# A nanobody against a Fusobacterium DUF1877 protein

The starting design was a 118-residue nanobody that sat against a DUF1877 domain-containing protein from Fusobacterium, using all three CDR loops and part of its framework. Every structure and change in binding described here was computed, not measured.

Target sequence: MGMLAQYMAVDNKILNKMLEMDNEKIIDEIEELSEDEKCDICDIDKMWDGLHFLLTGKSAARVIKDSKLSEAVVGTAVFDTEDENEVFLAYIKADELPAIVNALENIEIKDMIKKYSMDDFKQSQIYPNIWKKEDEADIYDELTFCFEGMLDFYKKCCKKNMNIVISIY

Starting nanobody: QVQLVESGGGLVRPGGSLRLSCAASGSISSFFSLGWYRQAPGKQRELVARILIRNYPSYADSVKGRFTISRDNAKNAVYLQMNSLKPEDTAVYYCNANKGLSPGGEYWGQGTQVTVSS

Predicted starting complex, target first:
């Protein structure tokens, strides 16, 4: 029901094919590869903006230049700027992964969750509007789980020299 | 290159309404986020309202229920309907658009002045 973030490991052949497609065809390809279980996937559900905020102090909805932590969530390049569909499609090339993995490995997630309150998430208008104080512990558990899953996924992709395709829709 | 031009600002009495428009020189349908920021004299620029993809809106607590953000992809425009205006809404309002991390992916308008005064 909400905007969900998926990270898919793809080899150079698949990425190069997607680079020749418009966004509608890229979405079709992502969905086919996912259904066929041919590619490793990391799914962080609706938590992408919350994780981005936790890691960087800012919403993913606004460009942050030269941030490896932001790049881990929203990629280093986008596929298309002129397509009529309303999706976010981005990618990270395999040779960019070592720097991103290093940045993620230097995060102490327990320290990051101490820096922000649910009111800070609300004030920054972080997607989605679930940031209730009574749910704080559960929210931070989910964000920690998403972070750890993402780090493990990025390390695996780095070892396998895979590219990452990011979709939020 | 997309250029953003705001219009619709002006002087209005407390309780009044204004509709801000942001005209884009190109397509905005693929933008990840479109929004309105404001900056009062001596204060930092703050996020007022934002639309993400799929027309998901959000608002600062101070404007919820009074302001409505919308977009018209066919007209390449973003709007901010401002009702029940208060003196603390006085600021320069800026249109902002983001495509993503690509170089040149963030765009700002020049701003339009809104003054709410007796």
């Amino acid at each position: 029901m909400g905007m969900l973030a998926q990270y898919m490991a793809v080899d150079n052949k698949i990425l190069n094919k997607m680079l020749e497609m418009d966004n509608e065809k890229i979405i079709d390809e992502i969905e086919e590869l996912s259904e066929d279980e041919k590619c490793d996937i990391c799914d962080i559900d609706k938590m992408w903006d919350g994780l981005h905020f936790l890691l960087t102090g800012k919403s993913a909805a606004r460009v942050i230049k030269d941030s490896k932590l932001s790049e881990a969530v929203v990629g280093t390049a986008v596929f298309d700027t002129e397509d009529e569909n309303e999706v976010f499609l981005a990618y990270i090339k395999a040779d960019e992964l070592p720097a991103i993995v290093n940045a993620l490995e230097n995060i102490e997630i327990k320290d990051m969750i101490k820096k922000y309150s649910m009111d800070d998430f609300k004030q920054s208008q972080i997607y989605p509007n679930i940031w209730k104080k009574e749910d704080e512990a559960d929210i931070y558990d989910e964000l920690t789980f998403c972070f750890e899953g993402m780090l493990d996924f990025y390390k695996k992709c780095c070892k396998k020299n895979m590219n990452i395709v990011i979709s939020i829709y | 290159q997309v250029q953003l031009v705001e219009s619709g600002g002006g002087l209005v009495r407390p309780g009044g309404s204004l509709r801000l428009s942001c005209a884009a020189s190109g397509s905005i349908s693929s933008f990840f986020s479109l929004g309105w920021y404001r900056q009062a004299p001596g204060k930092q620029r703050e996020l007022v309202a934002r639309i993400l993809i799929r027309n998901y809106p959000s608002y600062a607590d101070s404007v919820k229920g009074r302001f409505t953000i919308s977009r018209d992809n066919a007209k390449n425009a973003v709007y901010l309907q401002m009702n029940s205006l208060k003196p603390e809404d006085t600021a320069v309002y800026y249109c902002n658009a983001n495509k993503g991390l690509s170089p040149g992916g963030e765009y700002w308008g020049q701003g339009t002045q809104v003054t709410v005064s007796s």

Numbering is sequential along each chain and follows no antibody scheme. In CDR1, Phe32 lay against the target's Trp48, Ala61 and Phe88. CDR2 covered target residues Met3, Glu86, Val87, Gln125 and Tyr127. In CDR3, Leu101 reached the target's Val74, and Glu106 formed a salt bridge with its Arg62. Each variant was made from the best nanobody so far, called the template.

## Contacts across the three loops

The first variant combined Ser27→Arg and Leu101→Thr. Ser27 had grazed the target's Glu82, while Leu101 had rested on its Val74 and Gly75. Put simply, the pair was predicted to make the binder stick more tightly, and it became the template. Arg27 still only grazed Glu82, and Thr101 kept the contact with Val74. Elsewhere, binder Tyr37 and Asn73 gained hydrogen bonds to target Arg62 and Glu84, respectively. A small resettling of the interface may have helped, but neither swap could be credited alone.

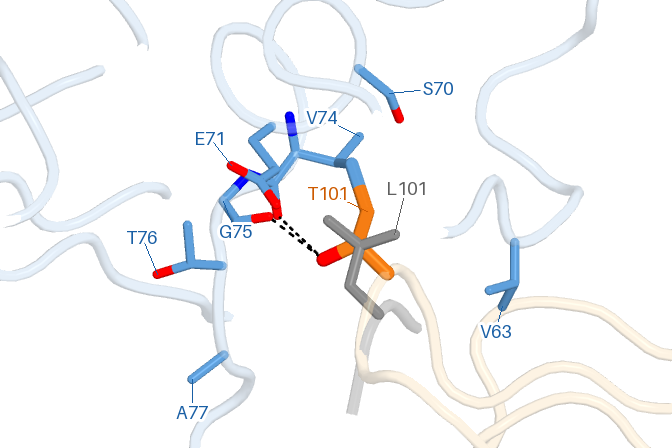
Leu101→Thr is shown with the old side chain in gray, the new one in orange, and target residues including Val74, Gly75 and Thr76 in blue. These views use one predicted model apiece and draw its polar contacts as dashes; the text goes by what most predictions agree on, which may be fewer bonds.

Next came Leu52→Arg with Ile53→Leu. Leu52 had touched the target's Met3 and Tyr127, and Ile53 its Met3 and the stretch from Asn85 to Val87. When these swaps were applied, modelled binding weakened sharply, so the template stayed. Arg52 formed a salt bridge with target Asp49 and hydrogen bonds to Ser59 and the Gln125 backbone, while Leu53 reached target Phe88. Binder Arg50 lost its own bond to Ser59. The new polar contacts may not have repaid the cost of burying a charge.

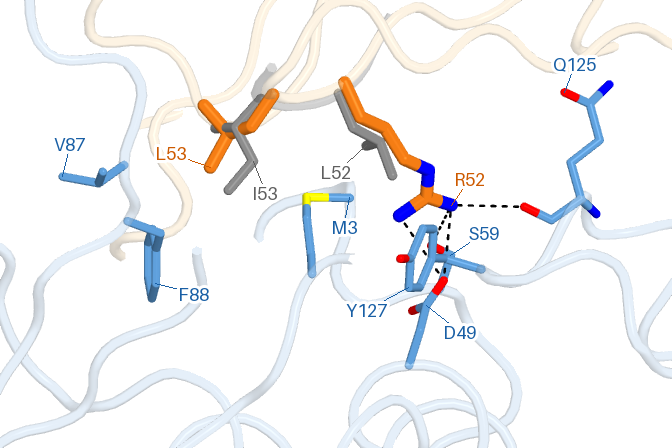
Leu52→Arg and Ile53→Leu are shown among target residues including Met3, Asp49, Ser59, Phe88 and Tyr127.

Phe32→Leu replaced the ring that lay against the target's Trp48, Ala61 and Phe88. For this variant, predicted affinity declined, and the swap was dropped. Leu32 still reached both target aromatics and also touched Ala60, but binder Ser33 lost its hydrogen bond to the Ala61 backbone. A flat ring probably suited this aromatic patch better than a smaller, branched chain.

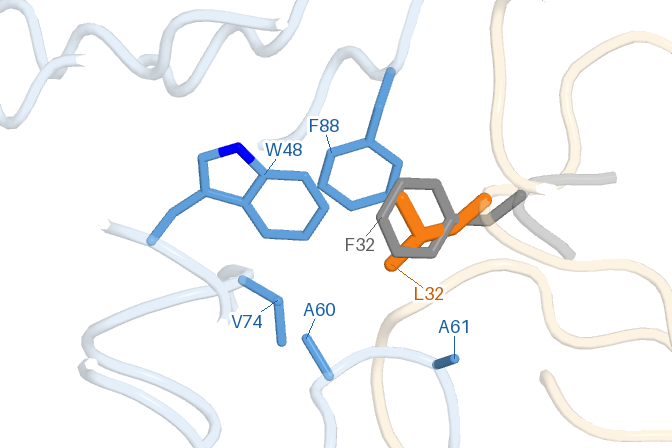
Phe32→Leu is shown beside the target's Trp48, Ala60, Ala61, Val74 and Phe88.

Ser33→Leu was paired with Ser102→Asp. Ser33 had sat against target Ala61 and hydrogen-bonded to its backbone, whereas Ser102 had only brushed target Val63 and Val78. The pair seemed to hurt computed binding badly and was set aside. No reliable placement of the nanobody emerged, so there were no new contacts to interpret. Crowding at Ala61 and a charge beside the valines were both plausible causes.

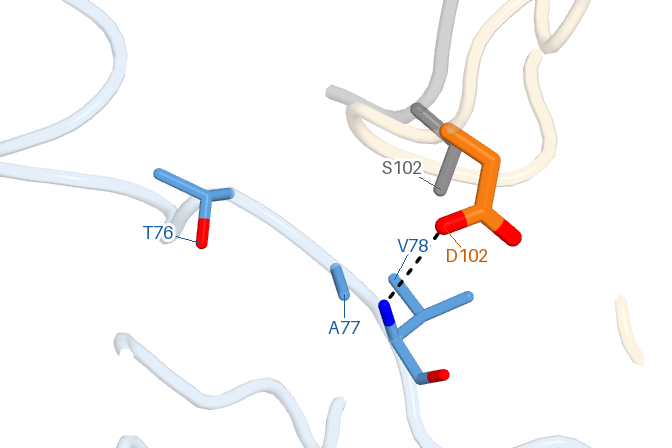
Ser102→Asp is shown with the target's Thr76, Ala77 and Val78.

Ser58→Lys and Thr101→Ile followed. Ser58 had touched and hydrogen-bonded to target Gln125, and Thr101 had rested on target Val74. Their effect on predicted binding was strongly detrimental, and the template was unchanged. This variant also could not be positioned with confidence. Losing the short hydrogen-bonding partner of Gln125 may have mattered, though the two swaps were not separated.

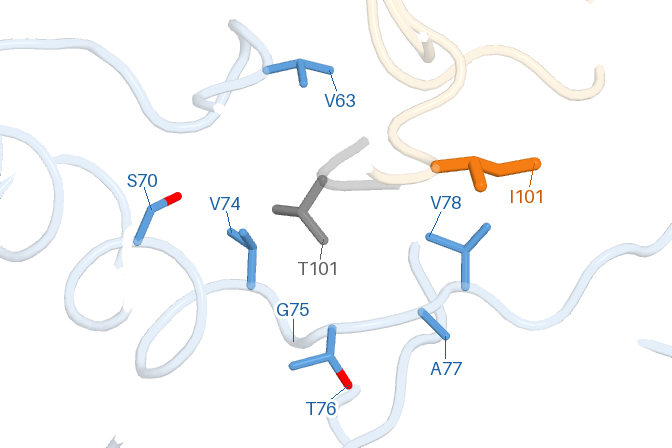
Thr101→Ile is shown near target residues Val74 to Val78, with the variant laid onto the earlier design's pose.

## Around the target's Trp48 and Phe88

Leu52→Trp changed a single residue that had touched the target's Met3 and Tyr127. In short, the binder was expected to hold more tightly, and this variant became the template. Trp52 kept both contacts and extended to target Trp48, Asp49, Ala60 and Ala61. Nearby, binder Phe32 exchanged its contact with Ala61 for one with target Ile168. The broad indole probably filled space that leucine had left open, without the charge that arginine had brought.

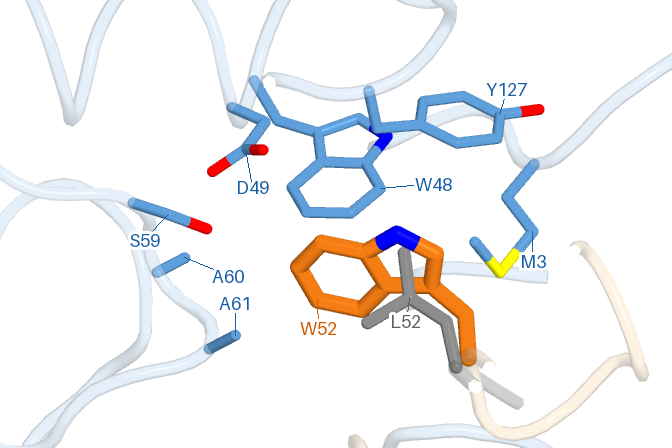
Leu52→Trp is shown among target residues including Met3, Trp48, Asp49, Ala61 and Tyr127.

Phe32→Gly removed the side chain now resting on target Trp48, Phe88 and Ile168. With this swap applied, the predicted hold on the target became much weaker, and Phe32 was retained. Gly32 scarcely reached target Ala61, and binder Ser33 lost its contacts there. Binder Phe31 moved onto the vacated patch, but a neighbouring ring apparently could not substitute without disturbing the loop.

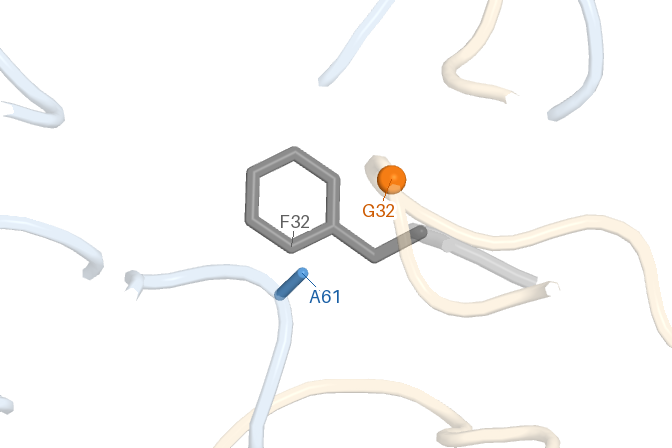
Phe32→Gly is shown beside target Ala61, with the old binder laid onto the new pose.

Another variant combined Phe32→Tyr, Ile53→Leu and Asn98→Ser. Phe32 had occupied the same aromatic patch, Ile53 had touched target Glu86 and Val87, and Asn98 had hydrogen-bonded to the backbone of target Ala60 and Ala61. For this combination, computed affinity fell, and the template stayed. Tyr32 bonded to the Ala60 backbone but no longer reached Ile168, Leu53 added target Met3 and Phe88, and Ser98 kept only the bond to Ala61. Binder Trp52 lost contact with Ala60. The added hydroxyl may have crowded this region, although no swap was isolated.

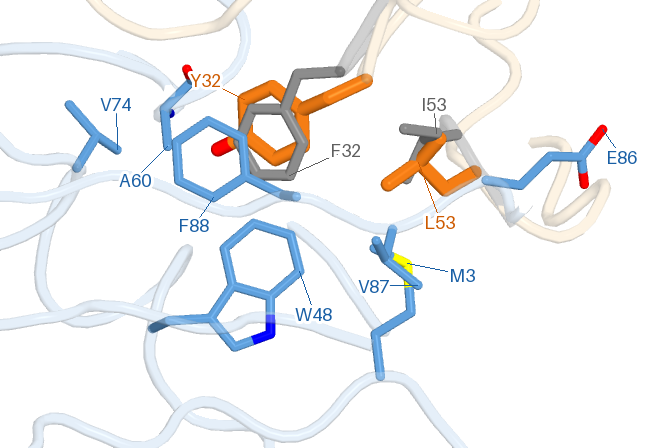
Phe32→Tyr and Ile53→Leu are shown with target residues including Met3, Trp48, Ala60, Val87 and Phe88.

## The target's Ala61 loop and its surroundings

Arg54→Asn, Asn98→Ser and Pro103→Ala were made together. Arg54 had touched target Met3 and Glu86, Asn98 had bonded to the target backbone at Ala60 and Ala61, and Pro103 had leaned on target Lys65. The set seemed to help predicted binding, and all three entered the template. Asn54 stayed on Met3, Ser98 bonded to Ala61, and Ala103 skimmed target Thr76 and Ala77. Binder Thr101 gained contact with target Ala77 and Val78. Smaller residues and the loss of a rigid proline may have let CDR3 settle along that strand, but the credit belonged to the set.

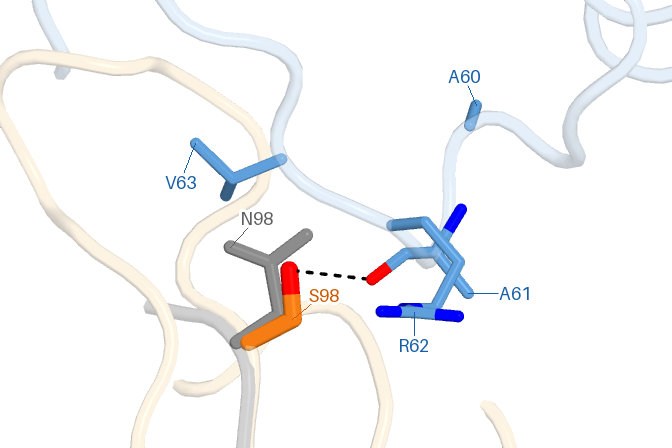
Asn98→Ser is shown beside the target's Ala60, Ala61, Arg62 and Val63.

Ser29→Ala and Phe32→Leu were then combined with the reversal Ser98→Asn. Ser29 had bonded to the target's Asp83 backbone and touched its Glu84, Phe32 had covered the aromatic patch, and Ser98 had bonded to target Ala61. The modelled effect on binding was unfavorable, and none was kept. Ala29 lost the hydrogen bond, and Leu32 touched target Ala60 and Phe88 but left Trp48 and Ile168. Asn98 kept the Ala61 bond and added contact with target Arg62. Leu32 was a likely contributor, given its earlier result alone.

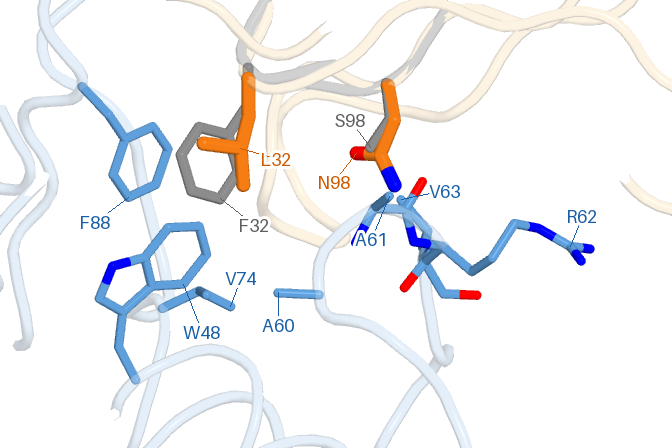
Phe32→Leu and Ser98→Asn are shown with target residues including Trp48, Ala60, Ala61, Arg62 and Phe88.

## The flanks of CDR2 and CDR3

Tyr56→Arg, Tyr59→Met and Glu106→His altered both loops. Tyr56 had lain on target Tyr127 and Pro128, and the Tyr59 backbone had bonded to target Gln125. Glu106 had made a salt bridge with target Arg62 and a hydrogen bond to the Val63 backbone. Put plainly, the binder was predicted to stick far less tightly, and the template stayed. No dependable bound arrangement was found. Removing the acidic partner of Arg62 was a reasonable suspect, though unproven.

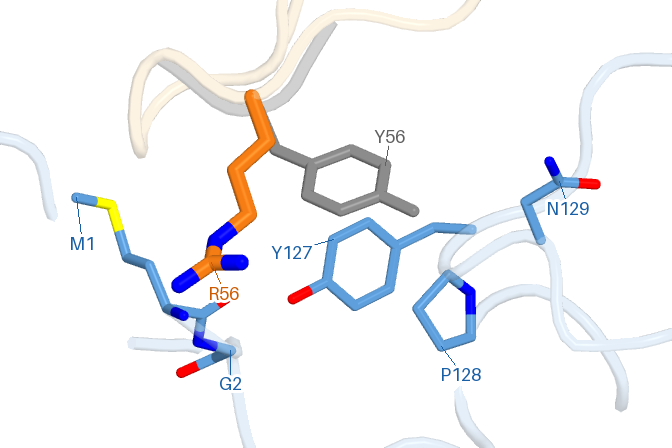
Tyr56→Arg is shown near target Tyr127, Pro128 and Asn129, with the variant laid onto the earlier design's pose.

Phe32→Tyr was next joined by Tyr56→Phe and Gly100→Arg. Phe32 had touched target Trp48, Phe88 and Ile168, Tyr56 had bonded to the target's Pro128 backbone, and Gly100 had lightly met its Ala60, Val63, Val74 and Phe88. When these swaps were applied, computed binding weakened greatly, and they were discarded. Tyr32 again traded Ile168 for Ala60, and Phe56 kept its packing without the hydrogen bond. Arg100 bonded to the target backbone at Ala60 and Arg62 and pressed on Val74 and Phe88, while binder Thr101 lost target Val74 and Gly75. The long arginine may have displaced its neighbour, though Tyr32 could also have contributed.

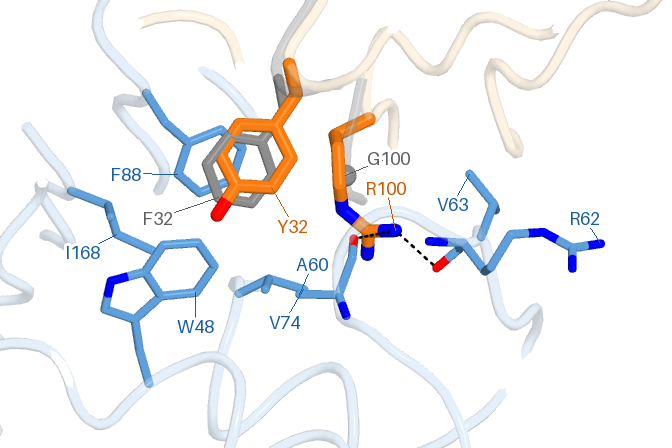
Phe32→Tyr and Gly100→Arg are shown among target residues including Trp48, Ala60, Arg62, Val74 and Phe88.

Asn55→Ser came with Thr101→Lys. Asn55 had hydrogen-bonded to target Glu86, and Thr101 had lain along the target from Val74 to Val78. For this variant, expected affinity declined, and the template was retained. Ser55 had no lasting contact, Lys101 touched only Val78, and binder Glu106 lost its bond to the target's Val63 backbone. Either the shorter reach of serine or the poorer fit of lysine could have been responsible.

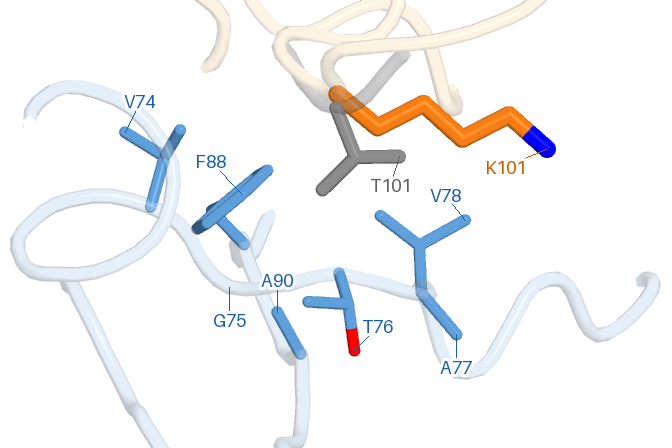
Thr101→Lys is shown beside target residues Val74 to Val78, Phe88 and Ala90.

Ile53→Arg replaced a side chain nestled against target Met3, Glu86 and Val87. The swap seemed to hurt predicted binding and was not carried forward. Arg53 still touched Glu86 and Val87 and gained hydrogen bonds to the target backbone at Asn85 and Val87, but it left Met3. Compact nonpolar packing was apparently worth more here than the added polar bonds.

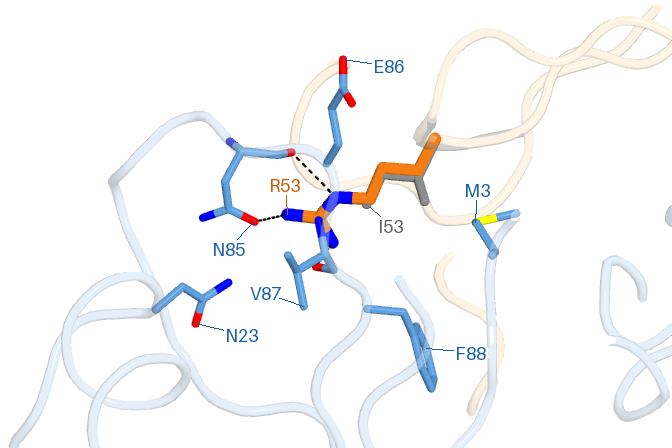
Ile53→Arg is shown with target residues including Met3, Asn85, Glu86 and Val87.

Tyr56→Ile replaced the residue that had rested on target Tyr127 and Pro128 and bonded to the Pro128 backbone. Its effect on modelled binding was about neutral, and the template kept tyrosine. Ile56 made no persistent contact with the target, so the contacts alone did not explain the outcome. Those made by tyrosine presumably contributed little overall.

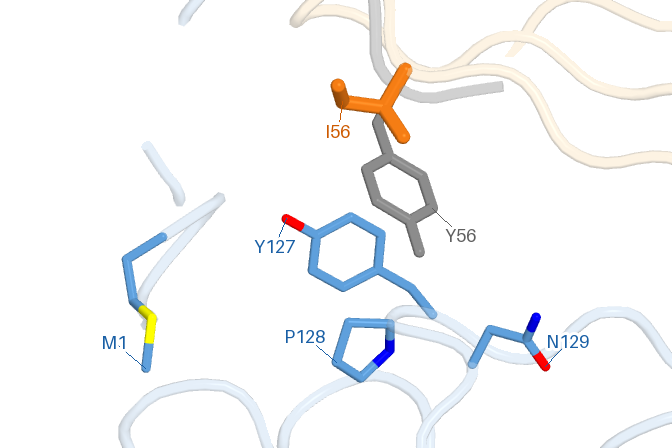
Tyr56→Ile is shown beside the target's Met1, Tyr127, Pro128 and Asn129.

## The interface as a whole

The best design carried Ser27→Arg, Leu52→Trp, Arg54→Asn, Asn98→Ser, Leu101→Thr and Pro103→Ala. It was predicted to bind far better than the starting nanobody, and its interface was modelled with confidence. In this complex, Arg27 rested on target Glu82 and formed a salt bridge with target Glu84.

Final nanobody: QVQLVESGGGLVRPGGSLRLSCAASGRISSFFSLGWYRQAPGKQRELVARIWINNYPSYADSVKGRFTISRDNAKNAVYLQMNSLKPEDTAVYYCNASKGTSAGGEYWGQGTQVTVSS

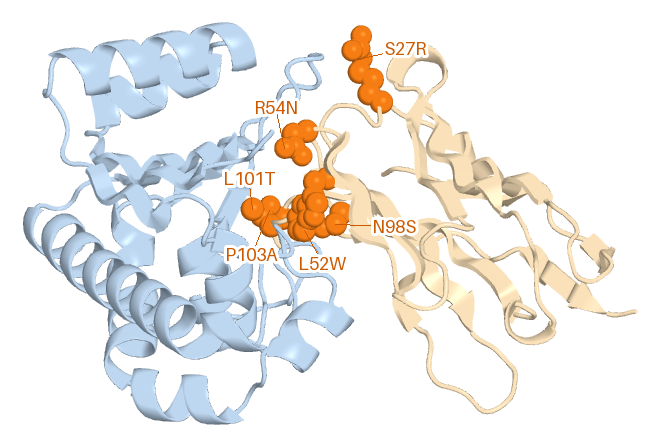
The whole final complex is shown with the target in pale blue, the binder in pale orange, and the side chains that differ from the start as orange spheres.

Against this target, the predictions favored an aromatic core, with binder Phe32 on the target's Trp48, Phe88 and Ile168, and binder Trp52 spanning its Met3, Trp48, Ala61 and Tyr127. Beside that core, they preferred nonpolar isoleucine to arginine at binder position 53. Single swaps supported each of these choices, and also suggested that position 56 could do without its ring.

With less certainty, because the swaps came in groups, the predictions favored small binder residues at 33, 98 and 100 beside the target's Ala61 loop, and a compact threonine at 101 along its Val74 to Val78 stretch. They also favored keeping binder Asn55, Ser58 and Glu106 as polar partners for target Glu86, Gln125 and Arg62, respectively.

The predictions argued against shrinking Phe32, and no variant with tyrosine there did well. Variants that put long, positively charged side chains at closely packed binder positions such as 52, 53, 100 and 101 also fared worse, even when they gained hydrogen bonds.